# A nanobody against a cyanobacterial DUF2283 protein

The surface this nanobody covers is mostly a helical stretch near the target's C-terminus, flanked by another helical segment and residues near the N-terminus. The target is a DUF2283 domain-containing protein from Cyanobacteriota. All structures and binding effects described here are computed, and none has been measured.

Target sequence: MKINYNSIEKTAYIELFSSEIIESEEVTSGIVYDFDAQEKIVGIELYHIEKLSIEELKSLYQVLETREEKQQLSDFLTSLIAVQAA

Starting nanobody: QVQLVESGGGLVQAGGSLRLSCAASGYEDLISIMGWFRQAPGKEREGVAAMNAYDGLILYADSVKGRFTISRDKGKNTVYLQMDSLKPEDTATYYCAAKLKGDSELFGFQWGQGTQVTVSS

Backbone model:
């Protein structure tokens, strides 16, 4: 799983698979799921990350399949909150 | 518990540089995040920089971007904080921090004892 974070725009992209994105759906404000031709989630787009609740961020765990992906997401969110906390 | 030993703090003039080091021992293979926090007198502790061990992802607080650089030794659990273009407002106690691999807990850093950085005008 690859995570790209843009600290200026407060956006992130989580690449689950390198497949071509065919369709995208905003599932809640600031969270977009990207789908391939088989309706499989292949990427996650995050916008306005500073406005997402902890519960909204934790909802991302539901689309992850492996323990390693969940650990990587947990580390990303922990590090992000740590350096953004005020 | 992981043991964290900081070094490299001191007194420096504004515009100067310091390099902090943090050596981790005990449970080194379980560390998932290493980073730096700081606390100025009368203020809350704030995150400065973090490095995720799995993918090498690095994040910085906005207040230090372009001036501070976190890095690590190849194959070791030692991290550094290179602090350039130091300002008086960077004066604080700097803490090394580590989080171990585990459940989905979003917090749970373990801390070193801290090293003082003082930036004079």
């Amino acid at each position: 799983m690859k995570i790209n974070y843009n600290s200026i725009e407060k956006t992130a992209y989580i690449e689950l698979f390198s497949s071509e994105i065919i369709e995208s759906e905003e599932v809640t404000s600031g969270i977009v799921y990207d789908f391939d031709a088989q309706e499989k989630i292949v990427g996650i787009e995050l916008y306005h990350i500073e406005k997402l609740s902890i519960e909204e961020l934790k909802s991302l765990y539901q689309v992850l399949e492996t323990r390693e992906e969940k650990q990587q997401l947990s580390d990303f969110l922990t590090s992000l909150i740590a350096v953004q906390a005020a | 518990q992981v043991q964290l030993v900081e070094s490299g703090g001191g007194l420096v003039q504004a515009g100067g540089s310091l390099r902090l080091s943090c050596a981790a021992s005990g449970y080194e293979d379980l560390i998932s995040i290493m980073g730096w926090f700081r606390q100025a007198p009368g203020k809350e502790r704030e995150g400065v920089a973090a490095m995720n061990a799995y993918d090498g992802l690095i994040l910085y607080a906005d207040s230090v971007k372009g001036r501070f650089t976190i890095s690590r030794d190849k194959g070791k659990n030692t991290v550094y904080l290179q602090m350039d273009s130091l300002k008086p407002e960077d004066t604080a106690t700097y803490y090394c921090a580590a989080k171990l691999k585990g459940d989905s807990e979003l917090f749970g850093f373990q801390w070193g004892q801290g090293t003082q950085v003082t930036v004079s005008s």

Residues are numbered sequentially along each chain, without an antibody numbering scheme. Each mutant is built on the incumbent, the best design so far, and compared with it. Target residues are marked as such, and all others belong to the binder.

## 1. F109W

F109, in CDR3, rests on target T78 and A82. With tryptophan there, predicted affinity increases, and this mutant becomes the incumbent. W109 keeps both contacts, while L59 gains target V83 and F107 takes over target I54 from L106. The larger ring probably covers the helix more fully.

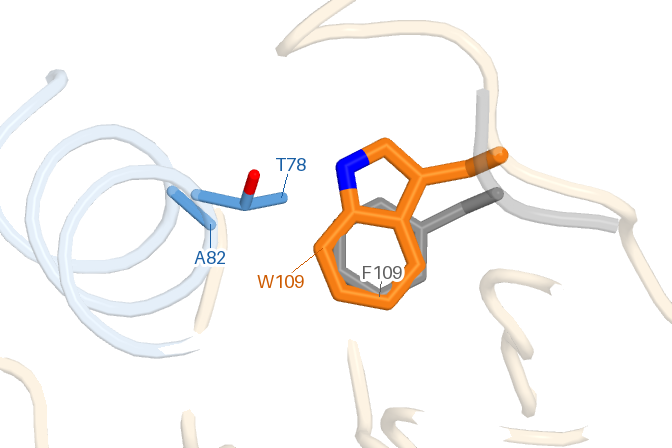
F109W beside target T78 and A82, with the old side chain gray, the new one orange and target residues blue. Here and below, any dashes link polar atoms that lie close in one sampled model; some don't hold up in repeat predictions, and the text doesn't count them.

## 2. K99Y

K99, in CDR3, lies against target T78. The modelled interaction gets much weaker, and the change is dropped. No reliable binding pose emerges, perhaps because a rigid ring cannot fit among the present neighbors as flexible lysine does.

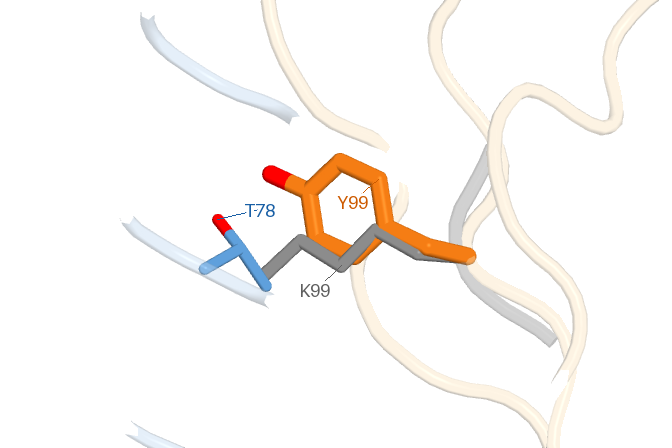
K99Y near target T78, overlaid on the incumbent's pose.

## 3. A50S/L59W/D103N/F107H

In CDR2, A50 touches target S79, and L59 nestles among target Y5, S79, L80 and V83. In CDR3, D103 grazes target S74, and F107 meets target I54 and I81. The set is computed to be strongly unfavorable and is discarded. The pose is uncertain, but crowding at 59 and added polarity at 107 are plausible causes.

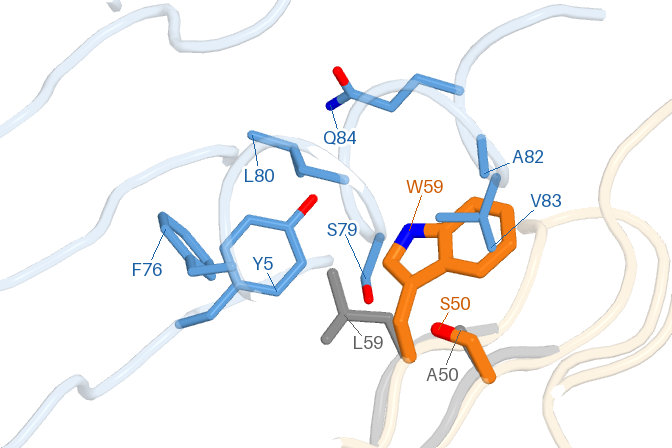
L59W and A50S near target Y5, S79, L80 and V83, overlaid on the incumbent's pose.

## 4. S32L

S32, in CDR1, hydrogen-bonds to target D75. Predicted affinity decreases sharply, so serine stays. The mutant has no dependable pose. Leucine cannot donate that bond and would put hydrocarbon beside a carboxylate, which likely explains the loss.

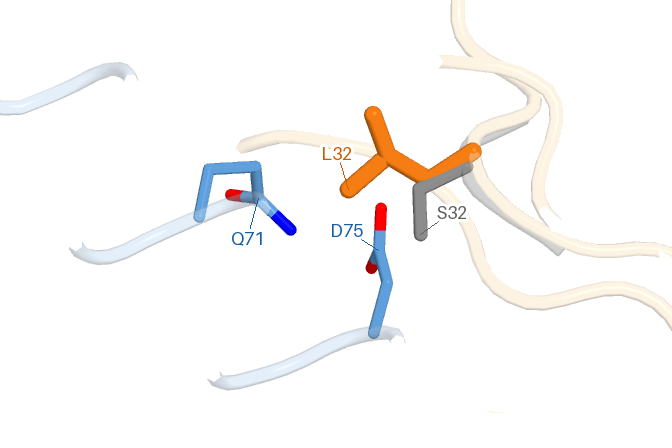
S32L near target Q71 and D75, overlaid on the incumbent's pose.

## 5. F107Y

F107 lies against target I54 and I81. Predicted affinity is essentially unchanged, and the incumbent stands. Y107 holds I81 but loses I54, suggesting that the I54 contact is dispensable in this setting.

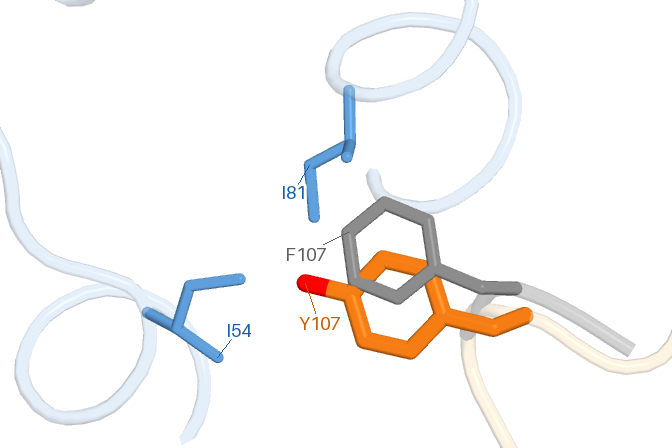
F107Y beside target I54 and I81.

## 6. D55E/L57V/L106N/F107W

In CDR2, D55 hydrogen-bonds to target Q72, and L57 leans on target F76. In CDR3, L106 touches target K58, and F107 covers target I54 and I81. The modelled interaction gets far weaker, and the set is rejected. The binder cannot be placed reliably. Shortening one leucine and making another polar may cost nonpolar contact, though neither change is tested alone.

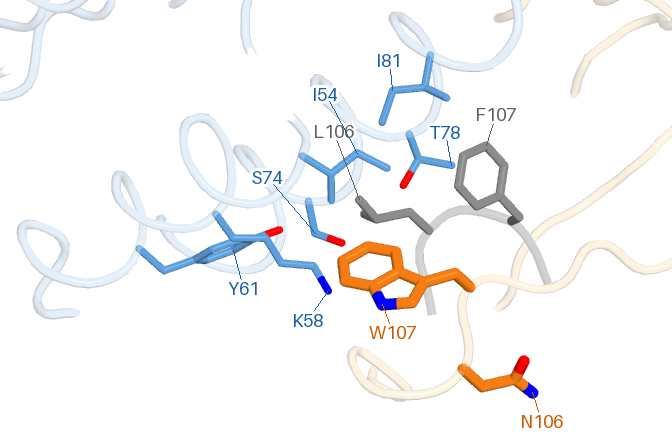
F107W and L106N near target I54, K58 and I81, overlaid on the incumbent's pose.

## 7. I33Y/D55Q/L57I/L59Y

I33, in CDR1, touches target D75 and T78. D55 bonds to target Q72, L57 meets target F76, and L59 sits among target Y5, S79, L80 and V83. Predicted affinity decreases steeply, leaving the incumbent in place. No convincing complex forms, possibly because two tyrosines overfill spaces suited to aliphatic side chains.

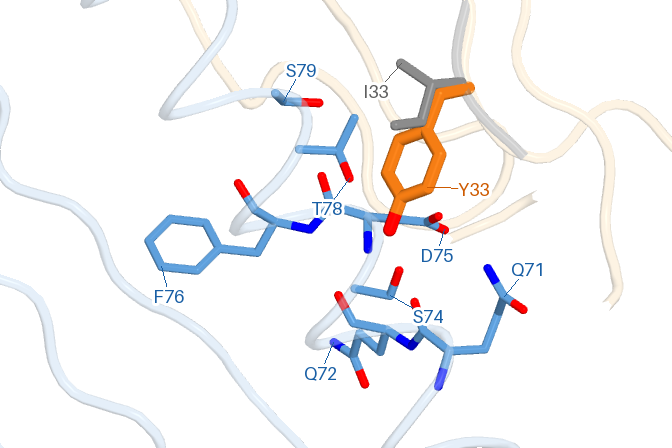
I33Y near target D75 and T78, overlaid on the incumbent's pose.

## 8. I33V/Y54K/D103N/S104L

I33 contacts target D75 and T78, and Y54, in CDR2, rests on target Q72. D103 brushes target S74, while S104 has no steady partner. The combination is computed to be about neutral and is not kept.

V33 retains only target D75, and K54 just reaches target E68. The N103 backbone bonds to target Q71. L104 makes backbone hydrogen bonds with target Y61 and S74 and lies against target K70 and Q71. Elsewhere, K99 bonds to the target S74 backbone, E105 forms a salt bridge with target K58, and L106 regains target I54. These gains may merely offset the losses at 33 and 54.

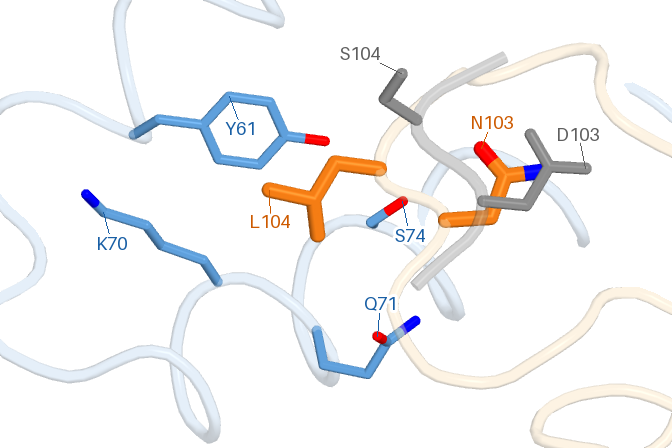
S104L and D103N beside target Y61, K70, Q71 and S74.

## 9. N52D/Y54G/D103T/F107K

N52, in CDR2, hydrogen-bonds to target S79 and the target D75 backbone. Y54 touches target Q72, D103 skims target S74, and F107 meets target I54 and I81. The modelled interaction gets much weaker, so none of these carries forward. With no trustworthy pose, the suspects are a new acid beside target D75 and a charged lysine facing two isoleucines.

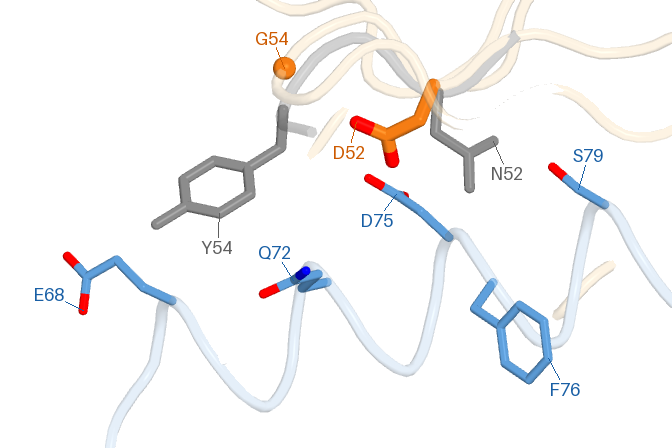
N52D and Y54G near target Q72, D75 and S79, overlaid on the incumbent's pose.

## 10. I33V/A53L/K99Y/S104V

I33 lies on target D75 and T78, and K99 shares T78. Neither A53, in CDR2, nor S104 holds a steady contact. Predicted affinity increases, and all four changes enter the incumbent.

Y99 spreads across target S74, D75 and T78, V33 keeps only D75, and L53 and V104 remain without steady partners. W109 gains a hydrogen bond to target T78, and L106 reaches target S74. N52 loses its packing on target D75 and its bond to target S79, and Y54 leaves target Q72. Since K99Y alone is unfavorable in the model, the smaller V33 may be making room for the ring, but no mutant isolates that pair.

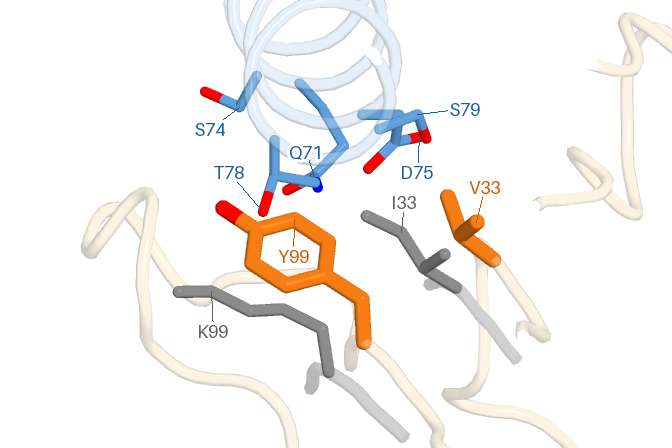
K99Y and I33V beside target S74, D75 and T78.

## 11. V33T/L59P/Y99T/L106R

V33 touches target D75, L59 fills its site by target Y5 and L80, and Y99 covers target S74, D75 and T78. L106 contacts target K58, S74, L77, T78 and I81. These changes are computed to be highly unfavorable and are set aside. The pose is unresolved. Proline could distort the strand at 59, and arginine would bring positive charge toward target K58.

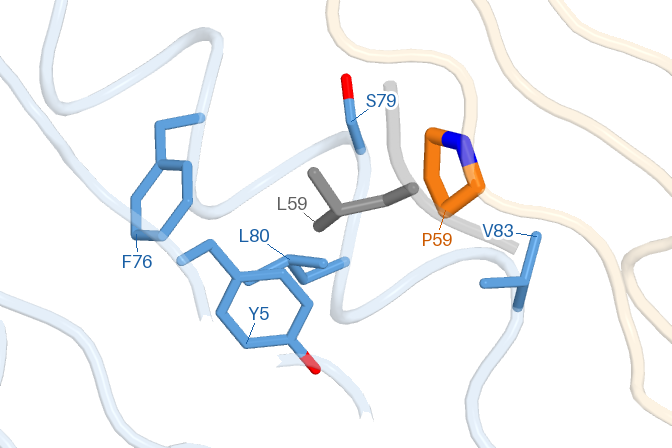
L59P beside target Y5, S79, L80 and V83.

## 12. F107Y

F107 still rests on target I54 and I81, now in the incumbent from mutant 10. Predicted affinity decreases greatly, and phenylalanine stays. No credible pose results. The contacts do not explain why a change that is neutral in mutant 5 behaves so differently here.

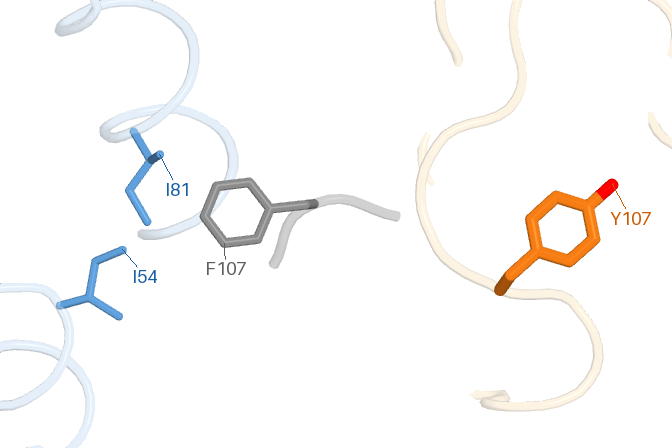
F107Y near target I54 and I81, overlaid on the incumbent's pose.

## 13. G102S/D103E/L106Q/F107W

The G102 backbone, in CDR3, bonds to target Q71, and D103 grazes target Q71 and S74. L106 lies between target K58 and the helix bearing L77 and I81, and F107 meets target I54 and I81. The modelled interaction gets far weaker, and the incumbent remains. The placement is unreliable. Losing glycine's flexibility or leucine's nonpolar surface could each contribute.

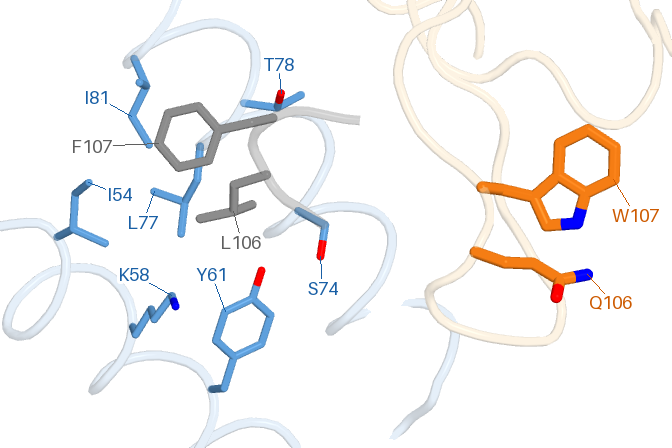
L106Q and F107W near target I54, K58, L77 and I81, overlaid on the incumbent's pose.

## 14. V33T/Y99I/K101T/D103R

V33 contacts target D75, and Y99 spans target S74, D75 and T78. K101, in CDR3, leans on target Q71, and D103 brushes target Q71 and S74. Predicted affinity decreases substantially, and the mutant is dropped. The binder shifts, and none of the new residues holds a steady contact. A50 also loses target S79, L59 loses target V83, and L106 loses target K58. The original residues may jointly fix the binder's position on the helix.

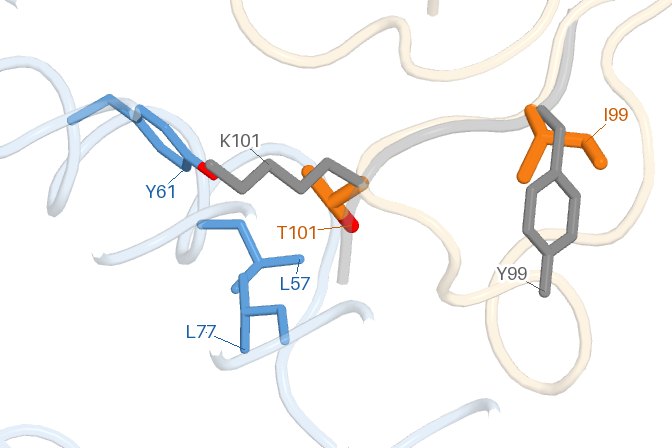
Y99I and K101T with target L57, Y61 and L77, the incumbent overlaid on the mutant's pose.

## 15. Y54D/D103T/E105D/F107Y

Y54 and E105 have no steady contacts, D103 skims target Q71 and S74, and F107 sits on target I54 and I81. The modelled interaction gets stronger, making this the incumbent. Y107 keeps only I81, T103 and D105 lack steady partners, and Y99 loses target D75. D54 even puts a like charge near target D75. These contacts do not account for the gain.

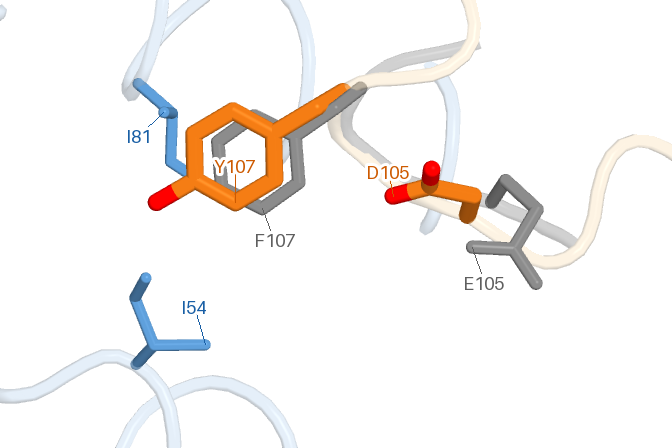
F107Y and E105D with target I54 and I81.

## 16. S32N/D55A/Y99S/G102S

S32 hydrogen-bonds to target D75, D55 to target Q72, and the G102 backbone to target Q71. Y99 covers target S74 and T78. The set is computed to be very unfavorable and is not adopted.

N32 preserves the bond to target D75, but A55 loses its partner, and S99 and S102 only graze target T78 and Q71, respectively. W109 trades its bond to target T78 for contact with target A82, and N52 recovers contacts with target D75 and S79. The lost ring and hydrogen bonds probably outweigh those recoveries.

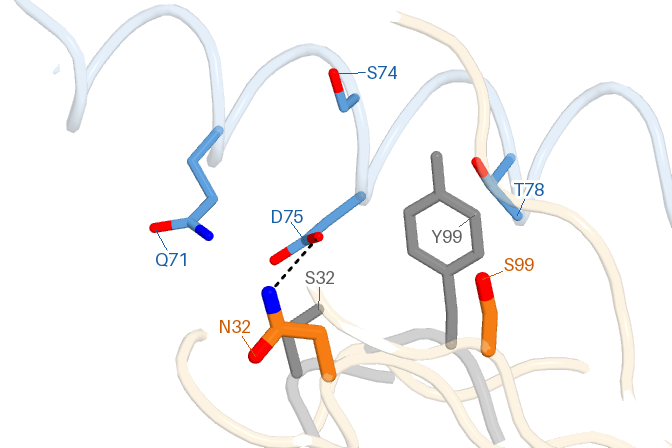
S32N and Y99S beside target S74, D75 and T78.

## 17. L59Y/K101V/L106M/W109L

L59 sits among target Y5, S79, L80 and V83, and K101 touches target Q71. L106 contacts target K58, S74, L77 and I81, while W109 bonds to target T78. Predicted affinity decreases sharply, and the incumbent is retained. No firm pose emerges. Tyrosine may crowd the site at 59, and leucine cannot replace tryptophan's hydrogen bond.

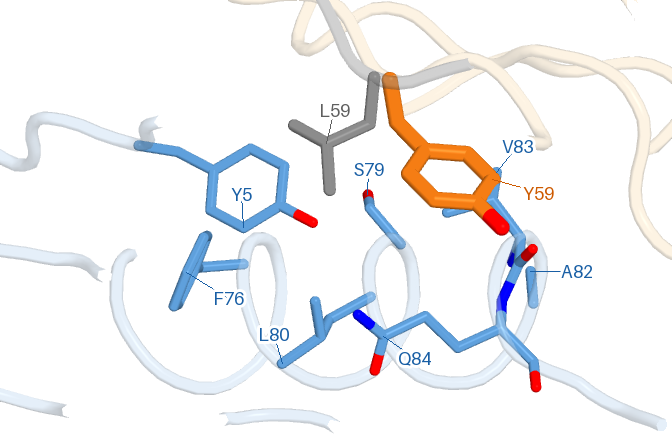
L59Y near target Y5, S79, L80 and V83, overlaid on the incumbent's pose.

## The resulting design

Mutant 15 is the best overall, carrying I33V/A53L/Y54D/K99Y/D103T/S104V/E105D/F107Y/F109W. Its predicted affinity is far higher than the starting nanobody's, and its interface is modelled with confidence.

Final sequence: QVQLVESGGGLVQAGGSLRLSCAASGYEDLISVMGWFRQAPGKEREGVAAMNLDDGLILYADSVKGRFTISRDKGKNTVYLQMDSLKPEDTATYYCAAYLKGTVDLYGWQWGQGTQVTVSS

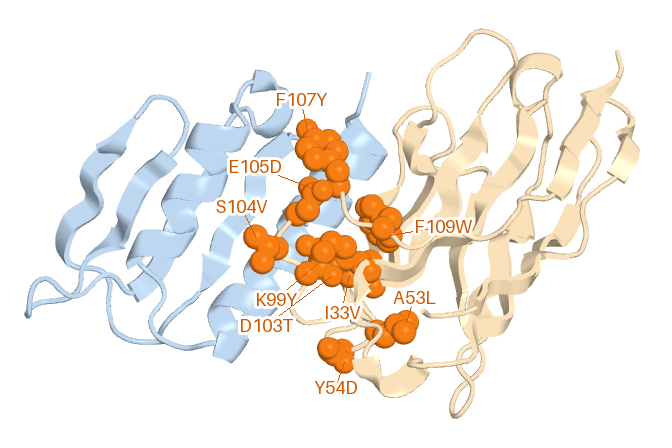
The final complex, with the target pale blue, the binder pale orange and side chains that differ from the start as orange spheres.

## What the target wants

The predictions favor nonpolar cover along the target helix from Q71 to V83, edged with hydrogen bonds. Target T78 is central, met by W109, Y99 and the L106 backbone. Tryptophan at 109 is the only gain traced to a single change, and tyrosine at 99 is favored only alongside V33, L53 and V104.

Leucines at 57, 59 and 106 suit the patches around target F76, L80 and L77, respectively. Every mutant replacing them is unfavorable in the model, although always with other changes present. Target I81 takes an aromatic ring at 107, where the choice of phenylalanine or tyrosine depends on the surrounding sequence.

At the edges, the models favor a hydrogen-bond donor at 32 for target D75, D55 for target Q72 and G102 for target Q71. The framework contributes too, with F37 and the G47 backbone meeting target A82, D62 pairing with target K10, and K65 bonding to target S7. Positions 54 and 103 to 105 accept more variety. The predictions argue against leucine at 32, bulky rings or proline at 59, polar side chains at 106, and assuming that a change behaves alike in every background.